# Binding an arginine-rich face of YuaI

The surface covered by this 64-residue minibinder is an arginine-rich helix, with the neighboring loops and strands, on the putative N-acetyltransferase YuaI from Aliidongia.

Target sequence: MWSIRSARATDIQAIAKVDVETWQTTYPGMLPDNLLMALDPRQRARQWSRFIAHRPGDTLIAVDEREHVLGFGSCGPQRETLLPYAGEIFTLYVAPDYQGQGVGRQLLVALFQRMIRGGLGSAMLWVLAANPSRYFYERVGGRRVADRLLDMGSFGVPAVAYGWPDLADAVRRAAGARSRID

Starting binder: MLSDEELDKLDEDFRKRVKALEKAIKKYKFTPEETSQAYDYLIYSPLDGTYSLEEIIERVLRRR

Modelled complex:
């Protein structure tokens, strides 16, 4: 059993650990090995501490009864302002052992609801094109709306954007479609 | 893995960037929404680096 709540300062170390572990298990073959090997959970914890302090309530976690973090996500206004979507999901990570149990869907719906409360009626996200997790976004109603080459200095990494033009509708559909949701 | 001294140096560098951004917020008279957007760019960096102060200012003003 798990629940979703806003991240607190006491969650930061667990969030940073999941963040680094997700990067190091997801992105081999997509991002440079030396970048992945240089990731430091203490540095990531400092970054998350700053973000959570700056945007209280915009980082949500899924926790079990022992307060173990199963997944987390973050949101806010679109950073690039290049697409006709008001909000953006910056991060959505679910530990592999808990995938297929609806954690990712519930986190996404909760992030949509957070954005609605903040006056954002639409949302988008970027995901690396080679990342197989992108099909989750399609299953939960995301529309592929853009492609770009993410500039990594010496090379580019293909990314795709998924969009939800009406978050109220996206929430209603996700709430009604629970029998087939991974 | 970074040493404690390397982590402290990164914290110091971040504080210097915050101070520089606060001067720009005052200079360009950012609204509260623009200020929040500026801190979004400062805090949530892209995969391959960090936004420069000039990039942050440009991106905030582009939304006007």
């Amino acid at each position: 059993m798990w629940s979703i709540r806003s991240a607190r300062a006491t969650d930061i170390q667990a969030i940073a650990k999941v963040d680094v572990e997700t990067w190091q298990t997801t992105y081999p073959g997509m991002l440079p090995d030396n970048l992945l090997m240089a990731l430091d959970p203490r540095q990531r914890a400092r970054q998350w501490s700053r973000f959570i302090a700056h945007r209280p309530g915009d980082t949500l976690i899924a926790v079990d009864e022992r307060e173990h973090v199963l997944g987390f996500g973050s949101c806010g206004p679109q950073r690039e302002t290049l697409l006709p979507y008001a909000g953006e999901i910056f991060t959505l990570y679910v530990a592999p052992d808990y995938q297929g149990q609806g954690v990712g869907r519930q986190l996404l719906v909760a992030l949509f609801q957070r954005m609605i409360r903040g006056g954002l009626g639409s949302a988008m996200l970027w995901v690396l094109a080679a990342n197989p997790s992108r099909y989750f976004y399609e299953r939960v109603g995301g529309r592929r709306v853009a492609d770009r080459l993410l500039d990594m200095g010496s090379f580019g990494v293909p990314a795709v954007a998924y969009g939800w033009p009406d978050l109220a509708d996206a929430v209603r559909r996700a709430a009604g479609a629970r029998s087939r949701i991974d | 893995m970074l040493s404690d001294e390397e982590l402290d140096k990164l914290d110091e560098d971040f504080r210097k960037r915050v101070k520089a951004l606060e001067k720009a917020i005052k200079k360009y008279k950012f609204t509260p929404e623009e200020t929040s957007q500026a801190y979004d760019y400062l805090i949530y960096s892209p995969l391959d680096g960090t936004y420069s102060l000039e990039e942050i200012i440009e991106r905030v003003l582009r939304r006007r």

The binder's first helix lies along target R42, Q43, R46 and R50. Its second helix meets target F51, H54, R55 and R79, and the following loop reaches target W23 and F90. Each mutant is compared with the reference, the best design so far.

Nothing here is measured in a lab: every structure and every effect is a computed prediction.

## The chain ends and the middle of the binder

Upon S36→P and R63→G, the complex is predicted to form less readily. Binder S36 only grazes target H54 and R55, while R63 hydrogen-bonds to the backbone of target Q78 and rests on T81. The mutant has no reliable placement. Proline may disturb the second helix and glycine removes an interacting side chain, but the two effects cannot be separated.

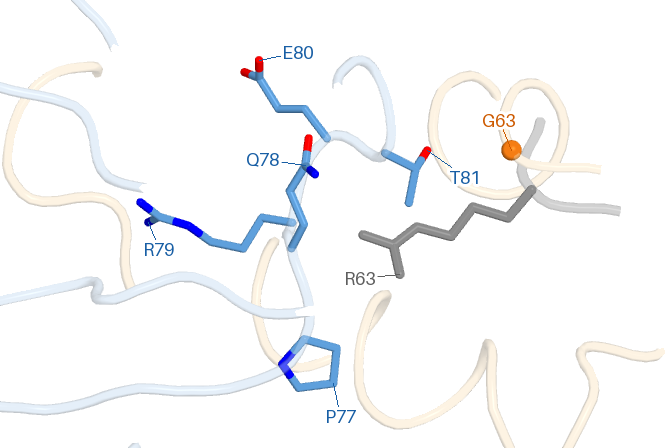
R63→G near target Q78 and T81, with the old side chain gray, the new one orange and target residues blue. In every panel, a dashed line is a polar contact in that particular model; the text follows the consensus of the predictions, so the two can differ.

The predicted effect of S45→P on binding is favorable. The serine makes no lasting contact, and the proline only brushes target R79. Next door, however, binder Y44 gains a backbone hydrogen bond to target R79 and a hydrogen bond to T91. Proline restricts the backbone, so it may hold the loop in a useful shape. This mutant becomes the reference.

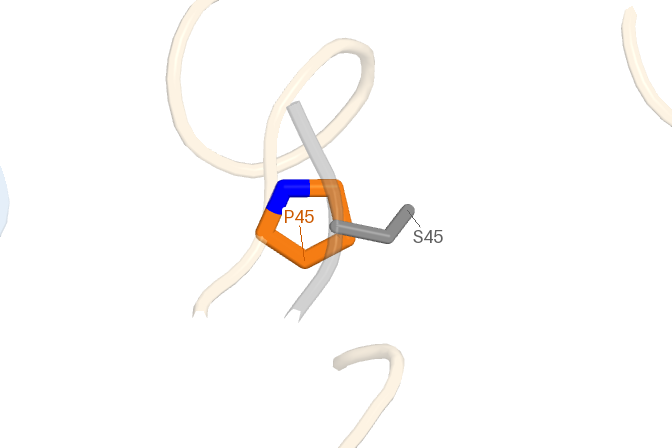
S45→P, with no target residue close enough to be drawn.

For the mutant with M1→I, S36→T and D40→E, binding probably deteriorates. In the reference, M1 rests on target D40 and P41, and S36 hydrogen-bonds to target R55. The binder's own D40 hydrogen-bonds to target H54 and forms a salt bridge with R55. The mutant cannot be placed with confidence. These polar contacts may need precise geometry, though no mutation is isolated.

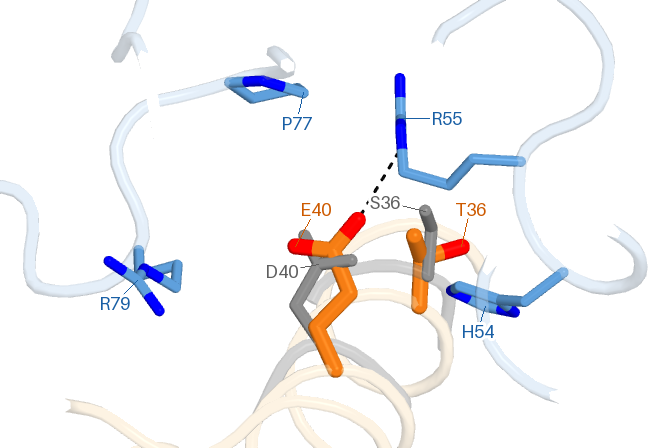
D40→E and S36→T near target H54 and R55.

Upon L2→M, D8→S and I43→L, the modelled complex forms about as readily, so the reference stays. Methionine keeps the backbone hydrogen bonds to target D40 and R42, which need no particular side chain. Leucine fits against target R50, F51 and H54 as isoleucine does, and serine gives up only a marginal contact with target R46.

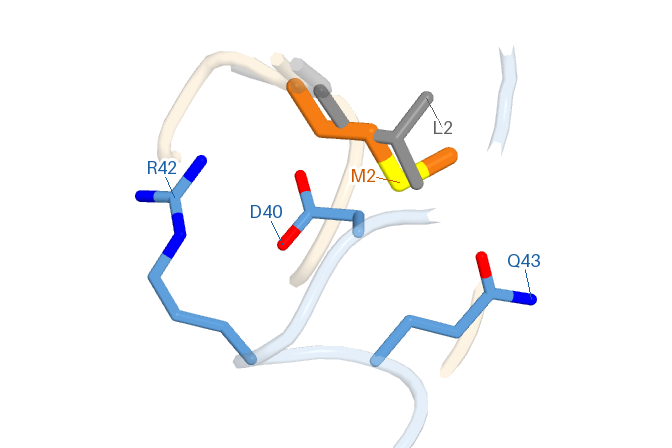
L2→M beside target D40, R42 and Q43.

The computed effect of P46→M with D48→Y is unfavorable. Binder P46 lightly touches target R79 and E80, while D48 forms a salt bridge with target R148 and lies against L150 and D151. No dependable binding geometry emerges. Losing the charge, loosening the loop or both could be responsible.

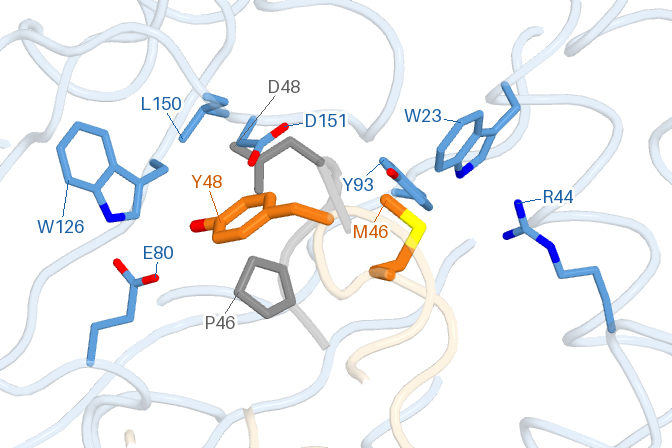
D48→Y and P46→M, with target W23, E80, L150 and D151 among the residues drawn.

## The first helix and the loop

For the L7→P mutant, predicted binding deteriorates sharply. Leucine lies against target R42, Q43 and R46, whose side chains offer nonpolar stems beneath their polar tips. The mutant has no convincing placement. Proline is shorter and lacks the backbone NH that a helix uses, so it probably harms both packing and helix.

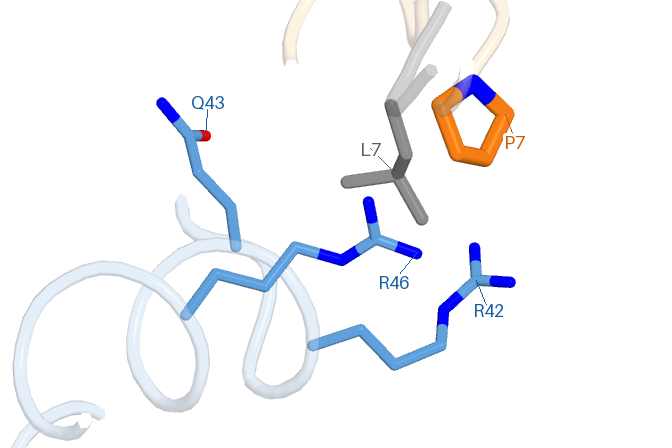
L7→P laid onto the earlier design's pose, beside target R42, Q43 and R46.

Upon D48→E, the complex is expected to form about as readily. Glutamate keeps the salt bridge with target R148 and the packing on L150 and D151. It adds a hydrogen bond to the backbone of target D151 without a clear benefit, so D48 is retained.

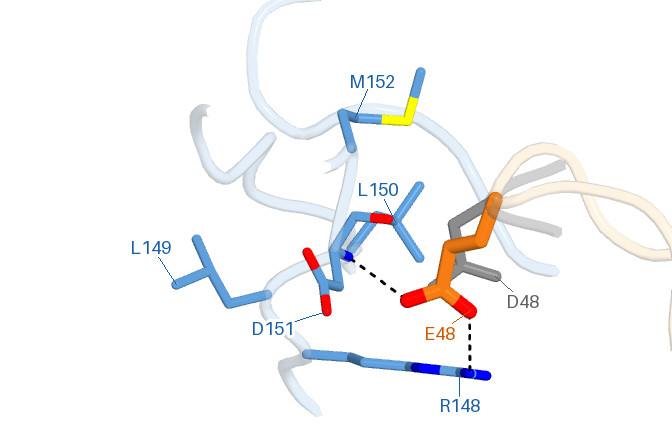
D48→E near target R148, L150 and D151.

The predicted effect of F14→V is strongly unfavorable. The phenylalanine lies against target R50, and the valine mutant finds no trustworthy position. An aromatic ring offers arginine a broad, electron-rich face, which a short branched side chain cannot supply.

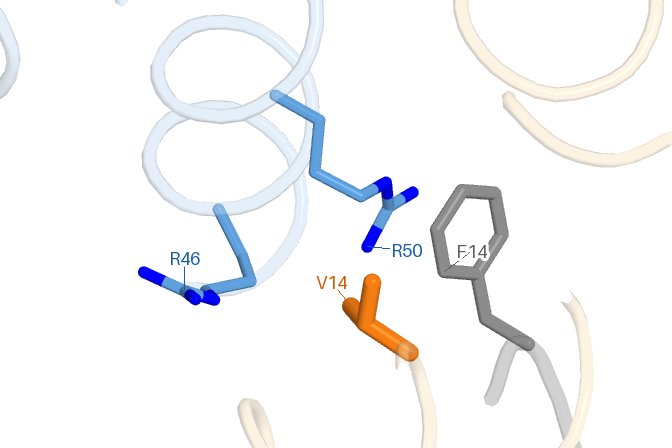
F14→V near target R46 and R50.

For the mutant with L7→Y and P45→G, binding probably deteriorates greatly. Its placement is uncertain. Tyrosine may be too bulky for leucine's site against target R42, Q43 and R46, while glycine frees the loop near target R79 that proline restrains. Either could account for the loss.

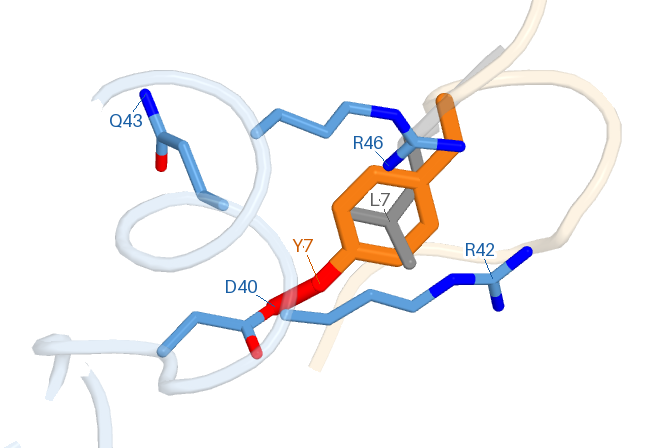
L7→Y beside target D40, R42, Q43 and R46.

Upon F14→L, the complex is predicted to form less readily, a milder setback than with valine. Again there is no reliable placement. Leucine may replace some of the ring's bulk against target R50, but hydrophobicity alone seems insufficient.

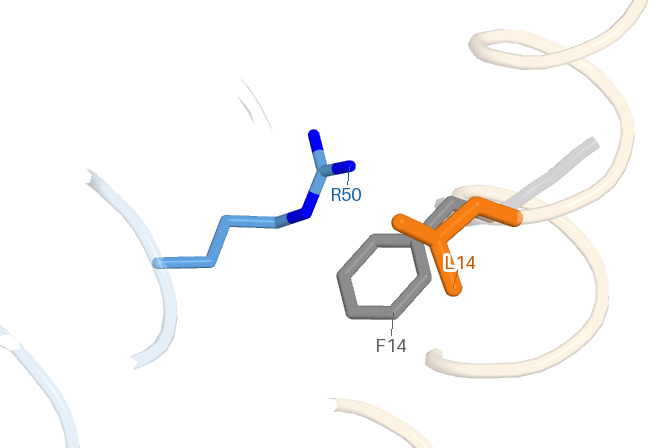
F14→L beside target R50.

## Both helices and their neighbors

The computed effect of Q37→Y with Y39→K is favorable. Q37 has no lasting contact, whereas the new tyrosine lies against target R79 and hydrogen-bonds to its backbone. K39 rests on target H54, as Y39 does before the change. Binder Y44 also gains contact with target Q47, and R63 leaves target T81. The new tyrosine is a plausible cause, though it is not tested alone. Both mutations enter the reference.

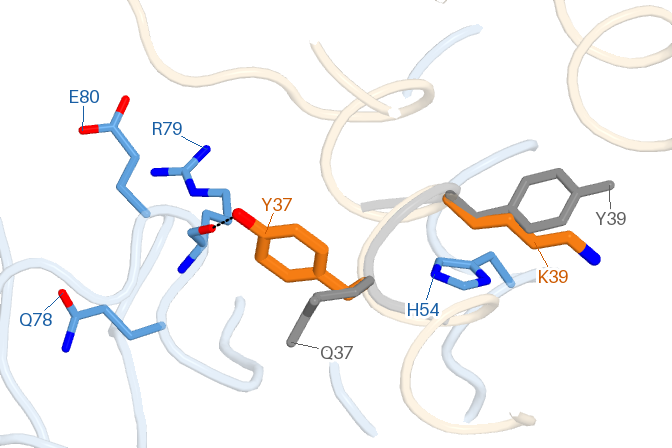
Q37→Y and Y39→K near target H54 and R79.

For the L7→M mutant, binding probably persists unchanged. Methionine covers the same target R42, Q43 and R46, suggesting that a flexible nonpolar chain of similar size suffices. Binder I43 gains a backbone hydrogen bond to target Q47, while L2 loses contact with target Q43. The reference keeps leucine.

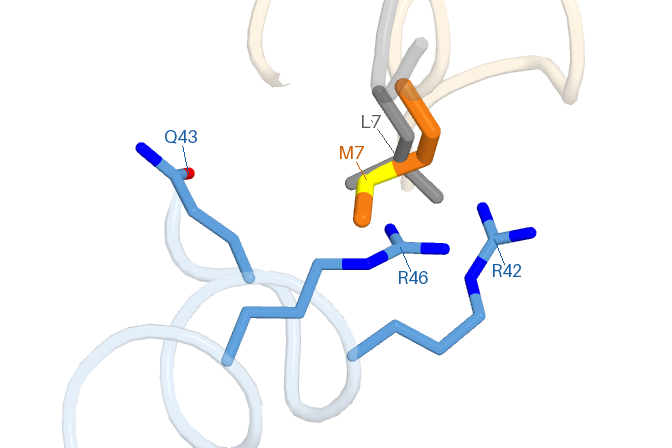
L7→M against target R42, Q43 and R46.

Upon Y44→Q, P46→M and D48→E, the modelled complex forms far less readily. In the reference, Y44 nestles among target Q47, W48, F51 and F90 and hydrogen-bonds to T91, while P46 touches target R79 and E80. The mutant cannot be reliably placed. D48→E alone is neutral in an earlier reference, so suspicion falls on the other two, which remove both an aromatic contact and a backbone restraint.

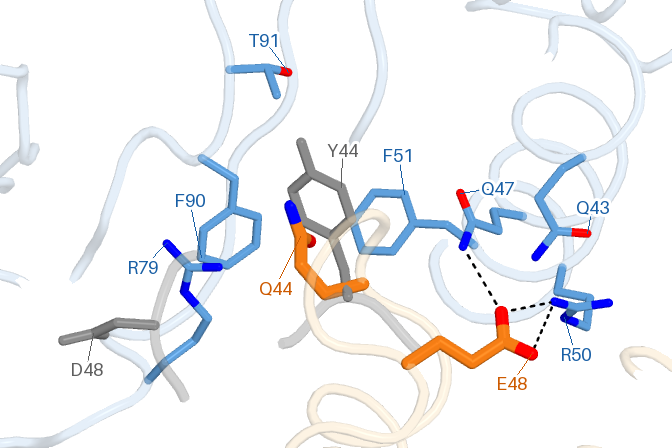
Y44→Q and D48→E, with target Q47, F51, R79, F90 and T91 among the residues drawn.

The predicted effect of F14→V, now made in the current reference, is strongly unfavorable. Once more the mutant has no dependable position, so the added contacts at target R79 apparently cannot compensate for losing the ring on target R50.

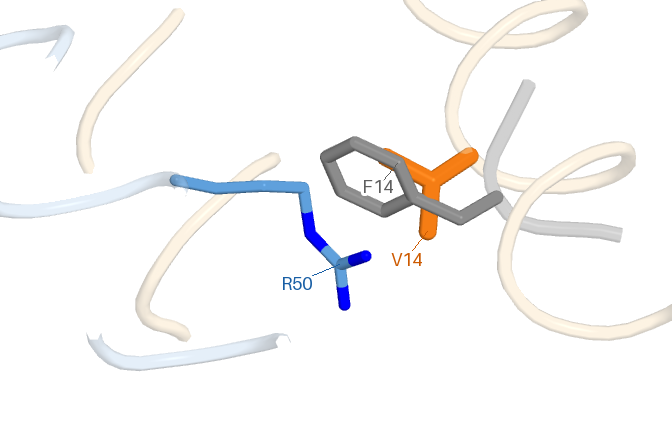
F14→V beside target R50.

For the mutant with K39→M and I43→F, binding probably deteriorates greatly. Yet M39 still touches target H54, and F43 still touches target R50, F51 and H54. Binder Y44 trades target Q47 for packing on R79, P46 leaves target E80, and R59 gains a salt bridge with E80. These shifts do not explain so large a loss, although the bulkier ring may crowd the site.

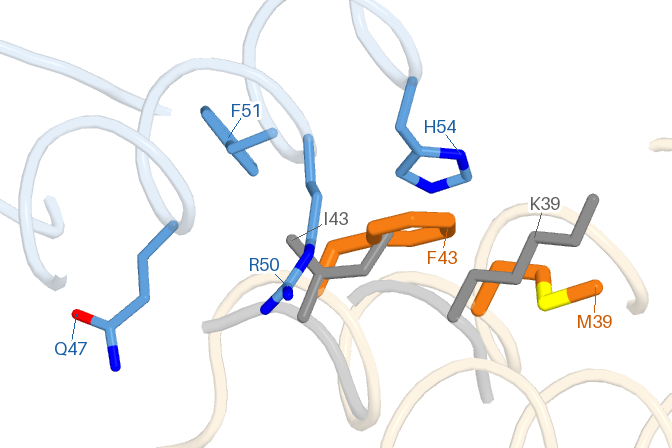
I43→F and K39→M near target R50, F51 and H54.

## The loop and its surroundings

Upon I43→T, Y44→D and P46→H, the complex is predicted to form far more readily. The smaller T43 keeps target R50 and F51 but leaves H54. D44 gives up the tyrosine's packing and forms a salt bridge with target R79. H46 lies against target D19, W23, T91 and Y93, with hydrogen bonds to D19 and R44, a site that suits a ring able to both donate and accept them. Binder P45 now touches target Q47, and D8 gains a salt bridge with target R46.

The loop appears to have reseated, which may explain why Y44 can be replaced here. No single mutation can take the credit, and all three enter the reference.

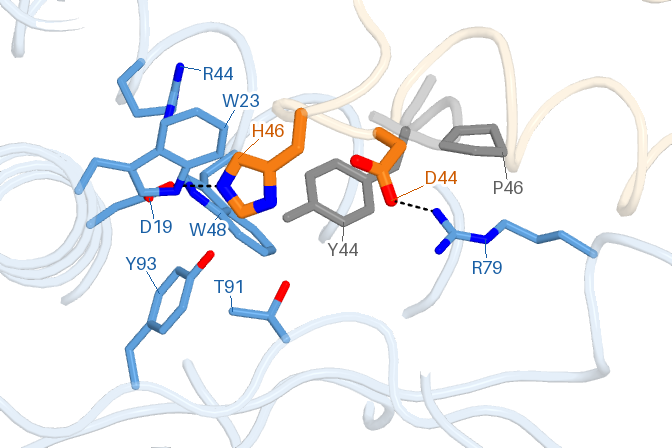
Y44→D and P46→H near target D19, W23, R44, R79, T91 and Y93.

The computed effect of L10→K, D48→E and Y51→F is essentially nil. K10 touches target Q43 as leucine does, presumably through its nonpolar stem. E48 keeps the hydrogen bond that D48 now makes to target Q47 and adds one to Q43. F51 in the binder loses only a faint contact with target E80. The reference stays.

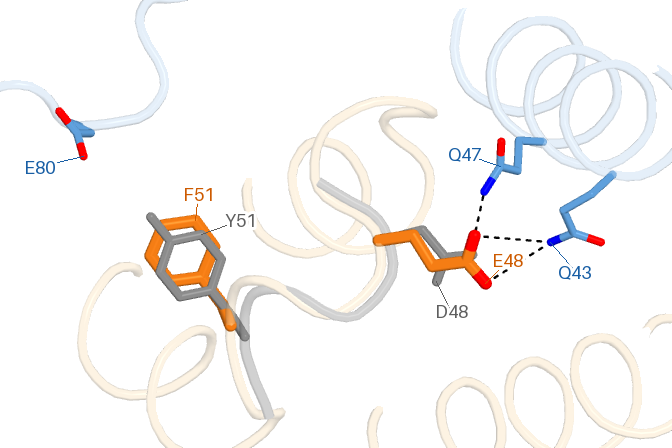
D48→E and Y51→F near target Q43, Q47 and E80.

## What this surface asks of a binder

The best design carries Q37→Y, Y39→K, I43→T, Y44→D, S45→P and P46→H. Its modelled interface is confident, and its predicted binding is far better than the starting binder's.

Final binder: MLSDEELDKLDEDFRKRVKALEKAIKKYKFTPEETSYAKDYLTDPHLDGTYSLEEIIERVLRRR

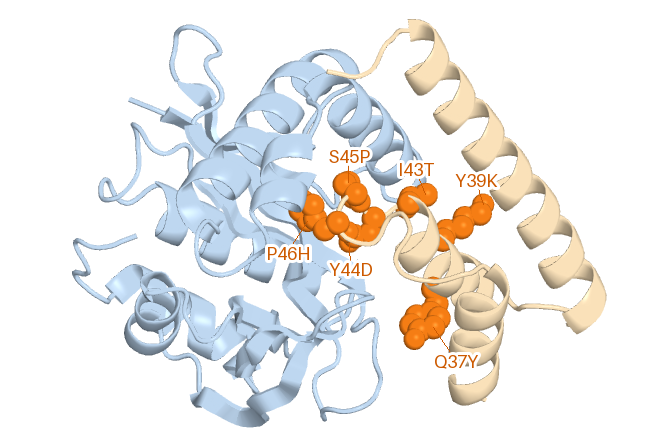
The final complex, with the target pale blue, the binder pale orange and side chains that differ from the start as orange spheres.

The predictions favor meeting this target's arginines with both charge and packing. Binder aspartates 4, 8, 11, 40 and 44 pair with target R42, R46, R50, R55 and R79. Binder position 7 suits leucine or methionine, and position 14 favors keeping phenylalanine against target R50. Tyrosine at 37 adds contact with target R79.

Around the loop, they favor a modest side chain at binder position 43 and proline at 45, now against target Q47, W48 and F51. They also favor the combination of T43, D44 and H46, with histidine in the site formed by target D19, W23, R44, T91 and Y93. Position 48 accepts either acidic residue.

The predictions argue against proline at binder position 7 and aliphatic replacements at 14. Bulky rings at 7, 43 or 48, glycine at 45 and methionine at 46 also merit caution, though these appear only in combined mutants.